Tuning a nanobody against an RHS repeat protein

The target is an RHS repeat protein from Sphingomonadaceae, possibly a single domain of it: MTDYEYASSHGGVTRVRGPAVGGVRPETRYSYGQYYAWTRAGSGSSFVRAATPVWLLSSERTCISSAMTSSGCAGGAADQVVTNYQYEAGNASRGSNLLLLGTAVTARNASGQTETLRTCYAYDDQGRRISETSPRANLSSCPS

The starting nanobody, numbered sequentially along its chain: EVQLVESGGGLVQAGGSLRLSCVASGIDLSDRRVAWYRQPPGNERDWVATIIREMTHYADSVKGRFTVSRDNAKNTLYLQMNSLEPEDTATYYCWDRKLLIWGQGTLVTVSS

The two are predicted to dock like this:
């Protein structure tokens, strides 16, 4: 049986628990942020920030093999996997339709060191995803 | 319909090797979090190995002997099992973390 919990403020799922495997229920916890689009101001080249933000998924937290508890994975930090979501940022000179630029998975690698592996997306001028990259661990963000 | 199909199991003598395959259809395994589990006879399903993008993780009992890998062109997850011991006897399952789906399993029997 799969159980779901939702945020009362925005209706997004915050917790999913799947059927137990070997006494452990696989669990995902979701966190959300508020993000602002930037749209063109009239016929000029400037952009304005939307008055109202959009709630978007900002991160997911899971455990590799142990149970999720209120204080984290029962197997400790070495068992934790965090996925962060990056969206287009905007300003008065650069628009944003809040397209997903990429995701970053952070976990401990085989050497016990924290490693982040990023997948970045590119889009055409109609917002269709046209490419995907998986650069190893040495970028702090996806390019826009 | 999404399916995971394991193969490559069989009877092997202790110290031997096997390579298991899990072929996916209906989903693209590229960049997905996928795992191997095993169920010894009369026991619960135990975690064996996970691949997350290019990072790999192993249960202590198999570290150094088992290697998980993925061939994106063939949409296939592999488990290379070396230095097999009788305690490795189990039905081996692949599992997709996002969809919470299992394959049907492939039996590995390690004789002493």
């Amino acid at each position: 049986m799969t159980d779901y919990e939702y945020a009362s403020s925005h209706g997004g799922v915050t917790r999913v628990r799947g059927p137990a495997v070997g006494g452990v229920r696989p669990e995902t916890r979701y966190s959300y942020g508020q993000y602002y689009a930037w749209t063109r101001a009239g016929s000029g080249s400037s952009f304005v920030r939307a008055a109202t933000p959009v709630w978007l998924l900002s991160s997911e937290r899971t455990c590799i093999s142990s149970a999720m508890t209120s204080s984290g994975c029962a197997g400790g930090a070495a068992d934790q996997v965090v996925t962060n979501y990056q969206y287009e940022a905007g300003n008065a000179s650069r628009g944003s339709n809040l397209l997903l630029l990429g995701t970053a998975v952070t976990a401990r690698n085989a050497s016990g060191q924290t490693e982040t592996l990023r997948t970045c997306y590119a889009y055409d001028d109609q917002g269709r995803r046209i490419s995907e990259t998986s650069p190893r661990a040495n970028l702090s963000s996806c390019p826009s | 319909e999404v399916q995971l199909v394991e193969s490559g199991g069989g009877l092997v003598q202790a110290g031997g090797s096997l390579r298991l395959s899990c072929v996916a259809s209906g989903i693209d395994l590229s960049d997905r979090r996928v795992a191997w589990y095993r169920q010894p006879p009369g026991n619960e399903r135990d975690w064996v190995a996970t691949i997350i993008r290019e990072m790999t993780h192993y249960a202590d009992s198999v570290k150094g002997r088992f290697t998980v890998s993925r061939d994106n062109a063939k949409n296939t997850l592999y488990l290379q099992m070396n230095s097999l011991e009788p305690e490795d006897t189990a039905t081996y399952y692949c599992w997709d973390r996002k969809l919470l789906i299992w394959g049907q399993g492939t039996l590995v029997t390690v004789s002493s």

Every structure and binding outcome here is a computed prediction, with nothing measured.

Round 1. The binder gets asparagine in place of Arg97, a CDR3 residue that hydrogen-bonds to the target's Thr28 and Glu27 backbone and rests against Thr62. Status of the change: predicted affinity falls far below the running best, the starting design. No reliable pose emerges. Asparagine is polar too, but probably too short to span these partners.

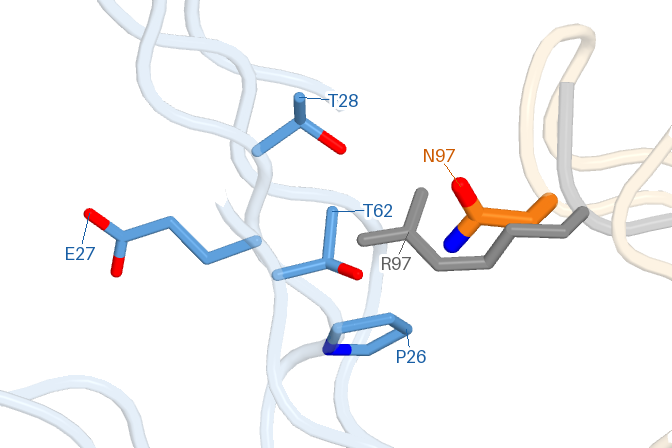
Asparagine in place of Arg97 near target Glu27, Thr28 and Thr62, with the old side chain gray, the new one orange and the target blue. Here and below, any dashes link polar atoms that lie close in one sampled model; the description keeps to bonds found in a majority of the models.

Round 2. Leucine goes in place of CDR2's Ile52, which touches target Val81, and phenylalanine in place of CDR3's Trp95, which lies against target Pro26. The verdict on the pair is greatly reduced predicted binding. The model cannot place this variant with confidence. Both changes keep hydrophobic character, so shape may matter, though either could be responsible.

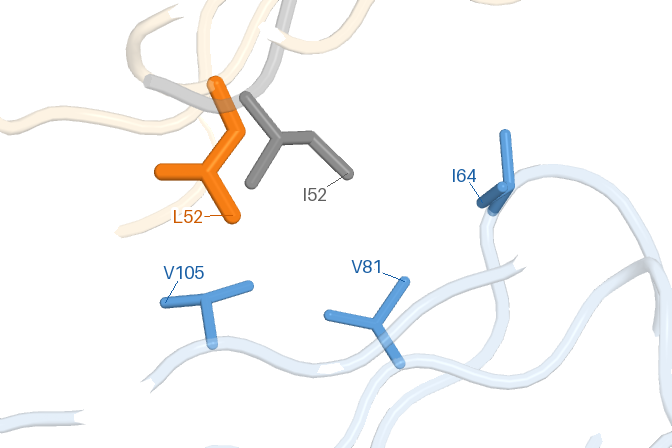
Leucine in place of Ile52 near target Ile64, Val81 and Val105, with the variant laid onto the earlier pose.

Round 3. Next is glutamate in place of Arg53 in CDR2. The arginine hydrogen-bonds to the target's Thr103, Thr119 and Leu117 backbone, and leans on Val105 and Leu117. Against the target, this variant is predicted to perform far worse than the running best. Its pose is uncertain. A negative charge may be unwelcome beside a partly hydrophobic patch and the binder's own Glu54.

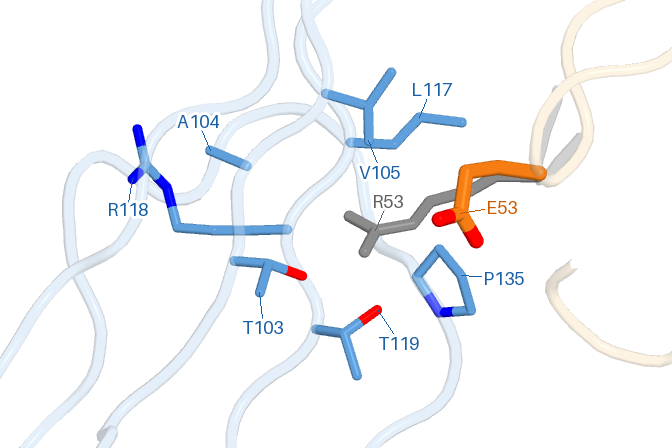
Glutamate in place of Arg53, with target Thr103, Val105, Leu117 and Thr119.

Round 4. Glycine goes in place of that same Arg53, and tyrosine in place of CDR3's Leu100, which grazes target Thr2, Gly18, Pro19 and Pro26. Status of the pair: predicted affinity roughly retained, with no change carried forward. Gly53 only brushes Leu117, and binder Asp31 loses its bond to Thr119, while Tyr100 settles against Gly18, Pro19 and Pro26. The ring may offset the losses, or the arginine may matter less than its contacts suggest.

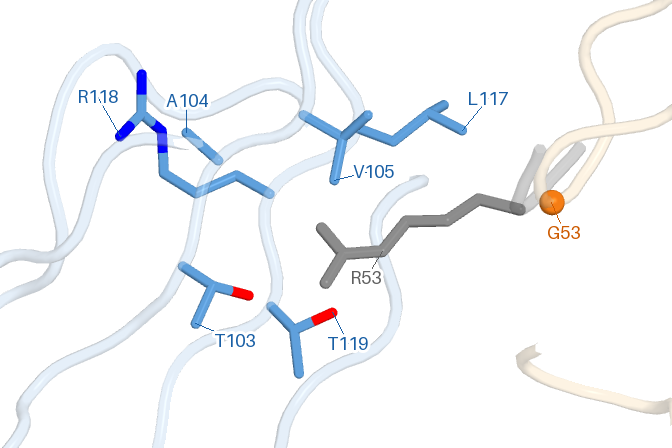
Glycine in place of Arg53, with target Thr103, Val105, Leu117 and Thr119.

Round 5. The binder takes methionine in place of CDR1's Val34, which has no steady target contact, and isoleucine in place of CDR2's Met55, which covers target Ala107, Glu115 and Leu117. The verdict is reduced predicted binding. Ile55 keeps those partners and adds Asn109, Met34 stays off the target, and binder Arg53 loses its bond to Thr119. Branching at 55 or extra bulk at 34 could be the cost.

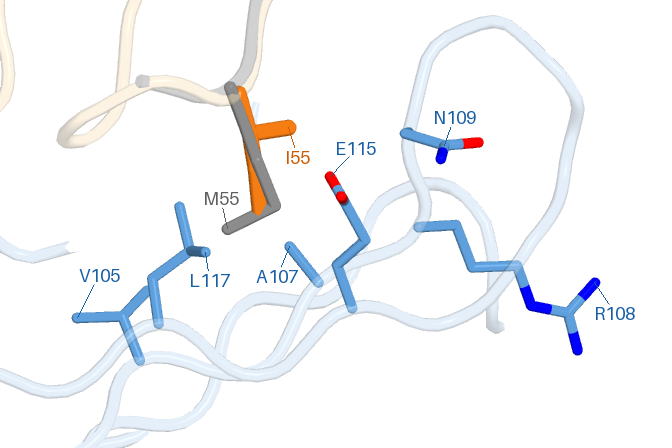
Isoleucine in place of Met55, with target Ala107, Asn109, Glu115 and Leu117.

Round 6. This round puts tryptophan in place of Glu54, a CDR2 residue that forms a salt bridge with target Arg136. The variant is expected to perform far worse than the running best. It finds no dependable pose. The salt bridge is no longer possible, but the likelier trouble is fitting so large a ring into this loop.

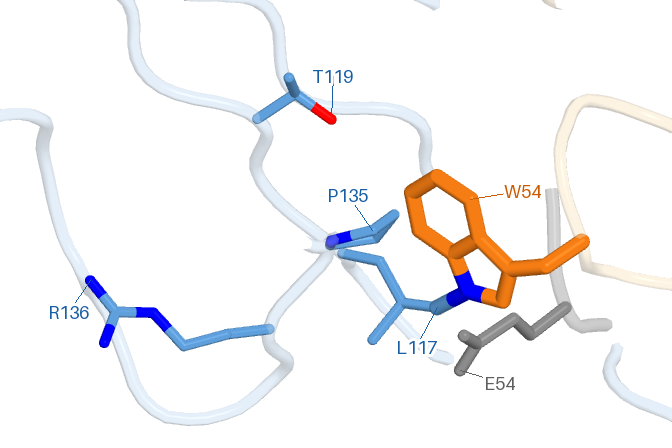
Tryptophan in place of Glu54, with target Leu117, Pro135 and Arg136.

Round 7. Serine goes in place of the binder's Ile52, the neighbor of target Val81. Status of the change: predicted affinity sharply diminished. The complex cannot be modelled confidently. A small polar side chain probably leaves a gap where isoleucine meets a hydrophobic surface.

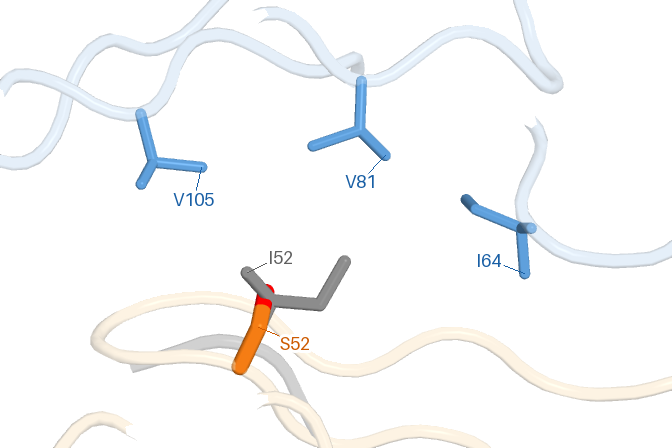
Serine in place of Ile52 near target Ile64, Val81 and Val105, with the variant laid onto the earlier pose.

Round 8. Now comes phenylalanine in place of the binder's Met55, which sits on target Ala107, Glu115 and Leu117. The verdict is improved predicted binding, and this becomes the running best. Phe55 keeps all three partners and adds Val105, Arg108 and Asn109, although binder Glu54 no longer presses on Arg136. A broad, flat ring seems to cover these target strands more fully than a flexible chain.

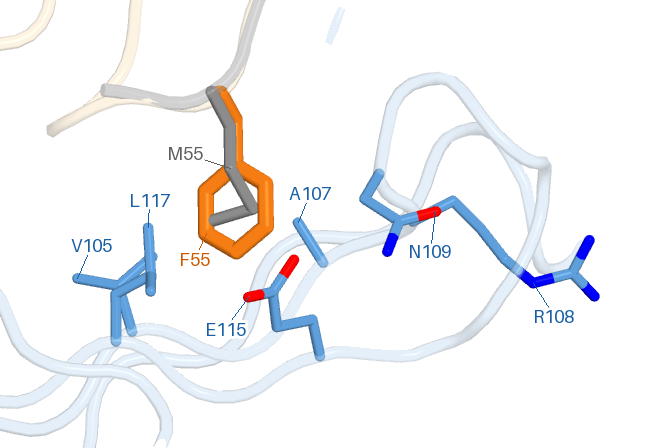
Phenylalanine in place of Met55, with target Val105, Ala107, Arg108, Asn109, Glu115 and Leu117.

Round 9. The change is methionine in place of the binder's Arg53, which now touches target Pro135 alongside its earlier contacts and hydrogen bonds. The variant is predicted to perform on par with the running best, so arginine stays. Met53 gives up the hydrogen bonds but still lies against Val105, Leu117 and Pro135. With the glycine result, this suggests that neither those bonds nor the positive charge is essential.

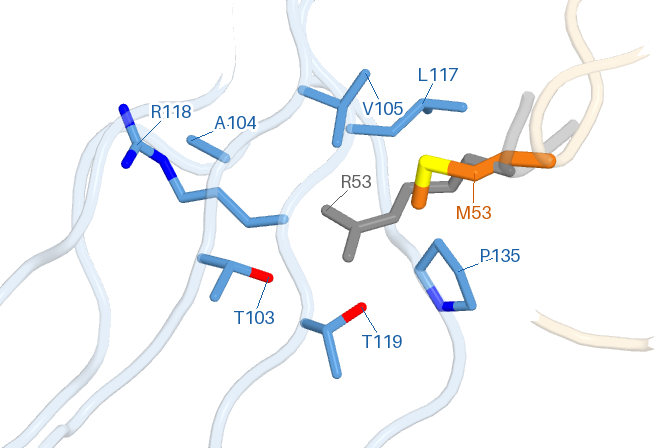
Methionine in place of Arg53, with target Thr103, Val105, Leu117 and Pro135.

Round 10. Alanine goes in place of CDR2's Thr50, which touches target Ile64, and threonine in place of Arg97, which reaches target Pro26, Glu27, Thr28 and Thr62. Status of the pair: predicted affinity far below the running best. Ala50 has no steady contact, and Thr97 makes only a backbone hydrogen bond to target Tyr4. Binder Arg33 and Arg53 also lose hydrogen bonds, suggesting a shifted pose. Shortening 97 is a plausible cause, though alanine may contribute.

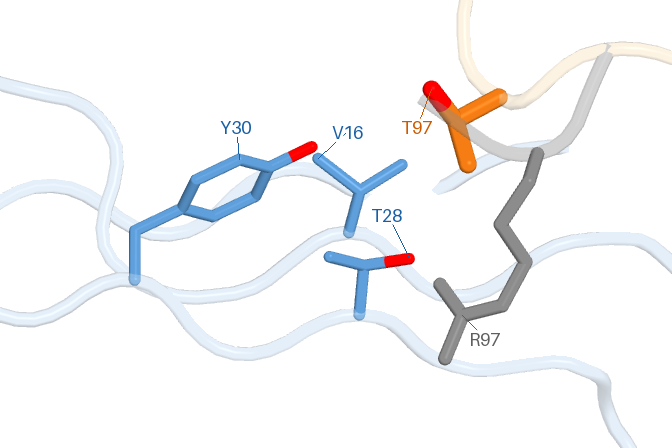
Threonine in place of Arg97 near target Val16, Thr28 and Tyr30, with the old binder laid onto the new pose.

Round 11. Asparagine in place of Arg97 returns, now alongside Phe55, with the arginine still bonded to target Glu27 and Thr28. The verdict is much weaker predicted binding. Asn97 merely skims Thr28 and Thr62. Binder Arg33 and Ile52 pick up contacts with Ile64 and Val105 respectively, but these apparently cannot make up for arginine's reach.

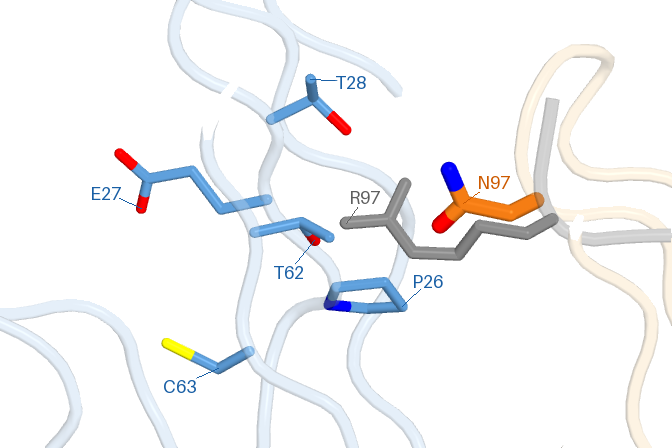
Asparagine in place of Arg97, with target Pro26, Glu27, Thr28 and Thr62.

Round 12. The binder gets leucine in place of Phe55, whose ring spans the target patch from Val105 to Leu117. Against the target, the variant is predicted to perform worse than the running best. Leu55 holds Ala107, Asn109 and Leu117 but lets go of Val105, Arg108 and Glu115. Being hydrophobic seems insufficient here without the ring's breadth.

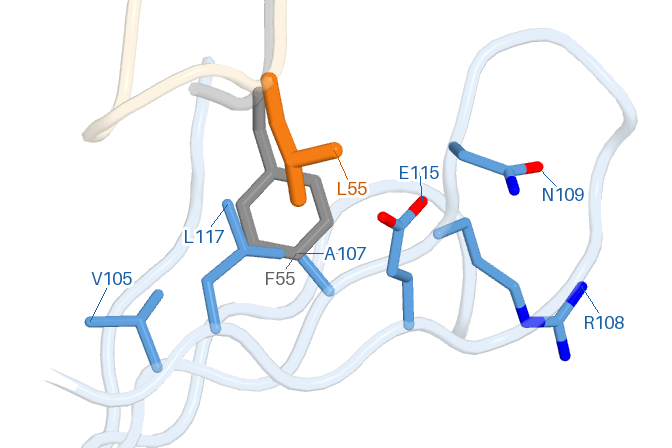
Leucine in place of Phe55, with target Val105, Ala107, Arg108, Asn109, Glu115 and Leu117.

Round 13. Phenylalanine goes in place of CDR2's His57, which touches target Ile64 and Arg108 and hydrogen-bonds to the latter's backbone. Status of the change: predicted affinity improves, and Phe57 joins the running best. The new ring sits against Ile64 and Ala107. Covering these nonpolar side chains is probably worth more than the lost hydrogen bond.

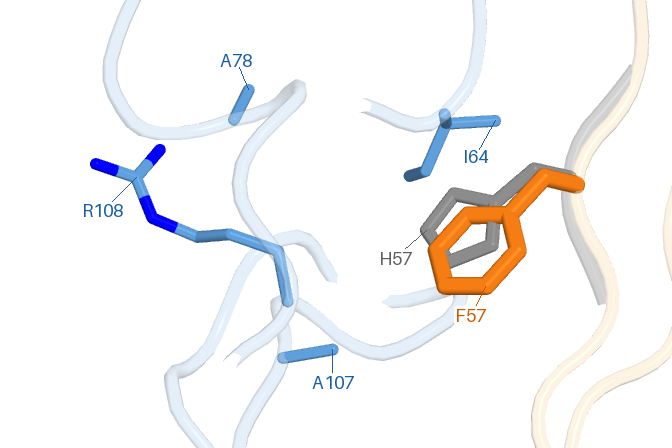
Phenylalanine in place of His57, with target Ile64, Ala107 and Arg108.

Round 14. With both phenylalanines present, asparagine again goes in place of Arg97, which retains its bonds to target Glu27 and Thr28. The verdict is reduced predicted binding. Asn97 makes only glancing contact with Pro26 and Thr28, and binder Arg53 loses its bond to the Thr103 backbone. The drop is milder than before, perhaps because CDR2 now provides more support.

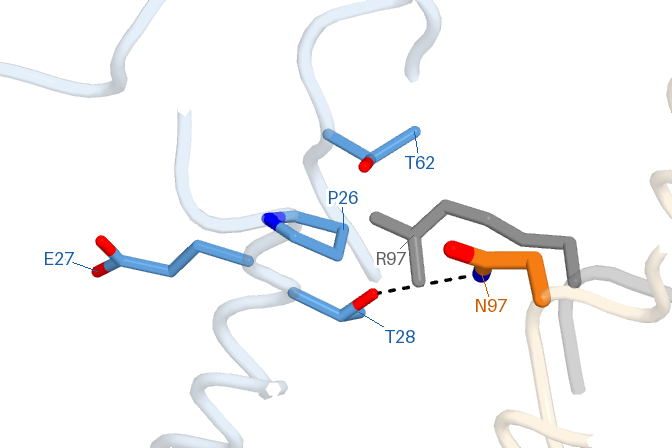
Asparagine in place of Arg97, with target Pro26, Glu27, Thr28 and Thr62.

Round 15. Leucine goes in place of CDR1's Arg33, which hydrogen-bonds to target Thr62 and the Cys63 backbone, and glycine in place of Glu54, by now only grazing target Leu117 and Pro135. The variant is predicted to perform better than the running best, and both changes carry forward. Neither new residue makes much contact. Instead, binder Thr50 meets Ile64, Phe57 reaches Val81, and Arg97 hydrogen-bonds to Thr62. Leucine may free Thr62 for Arg97, or glycine may relax the loop, but their effects cannot be separated.

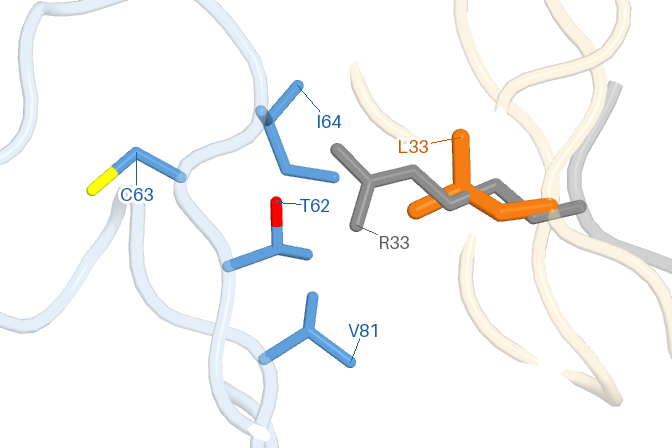
Leucine in place of Arg33, with target Thr62, Cys63, Ile64 and Val81.

Round 16. The binder takes methionine in place of Phe55, on the target's Val105 to Leu117 patch, and leucine in place of Phe57, on target Ile64 and Val81. Status of the pair: predicted affinity diminished versus the running best. Met55 misses Arg108 and Asn109, Leu57 keeps only Ile64, and binder Ile52 slips off Val81. The loss fits a preference for rings, though each position's share is unknown.

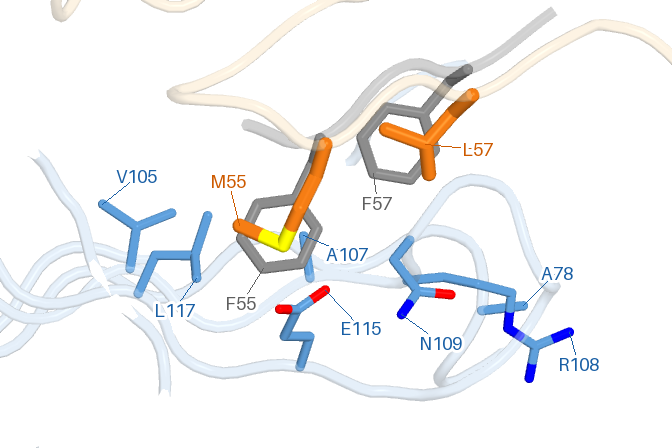
Methionine in place of Phe55 and leucine in place of Phe57, with target Val105, Ala107, Arg108, Asn109 and Leu117.

Round 17. Methionine goes in place of the binder's Leu100, which rests on target Thr2 and Gly18. The verdict is essentially unchanged predicted binding, so leucine stays. Met100 touches only Gly18, suggesting that this position is tolerant.

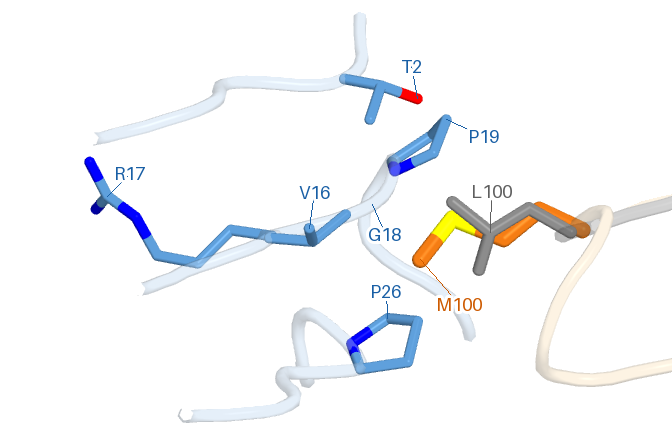
Methionine in place of Leu100, with target Thr2, Gly18 and Pro26.

The best design comes from round 15 and carries Leu33, Gly54, Phe55 and Phe57. It is predicted to bind far better than the start, with a confidently modelled interface.

Its sequence: EVQLVESGGGLVQAGGSLRLSCVASGIDLSDRLVAWYRQPPGNERDWVATIIRGFTFYADSVKGRFTVSRDNAKNTLYLQMNSLEPEDTATYYCWDRKLLIWGQGTLVTVSS

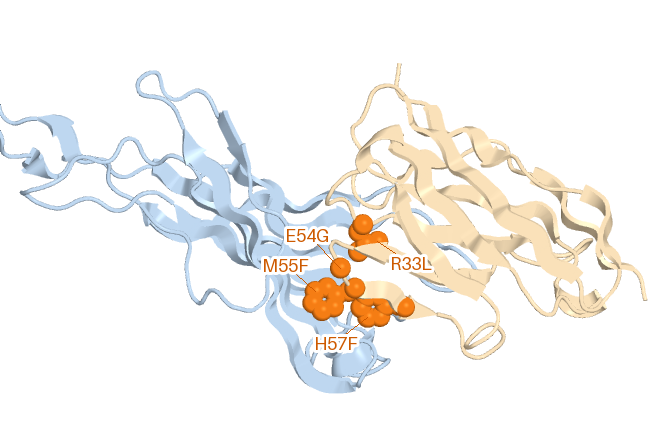
The final complex, with the target pale blue, the binder pale orange and side chains that differ from the start as orange spheres.

For this target, the predictions favor a hydrophobic CDR2: phenylalanine at binder position 55 across target Val105, Ala107 and Leu117, phenylalanine at 57 against Ile64 and Val81, and isoleucine at 52 beside Val81. They also favor the long, polar Arg97 near target Thr28 and Thr62, and Leu33 with Gly54 as a pair. Binder Trp95 rests on Pro26, Trp47 on Ile64 and Ser65, and Tyr37, Arg45 and Trp102 on Val21, though none of these is tested alone.

Binder positions 53 and 100 look more forgiving, each accepting methionine. The predictions argue against a short side chain at 97, serine at 52, glutamate at 53, tryptophan at 54, and giving up the rings at 55 and 57.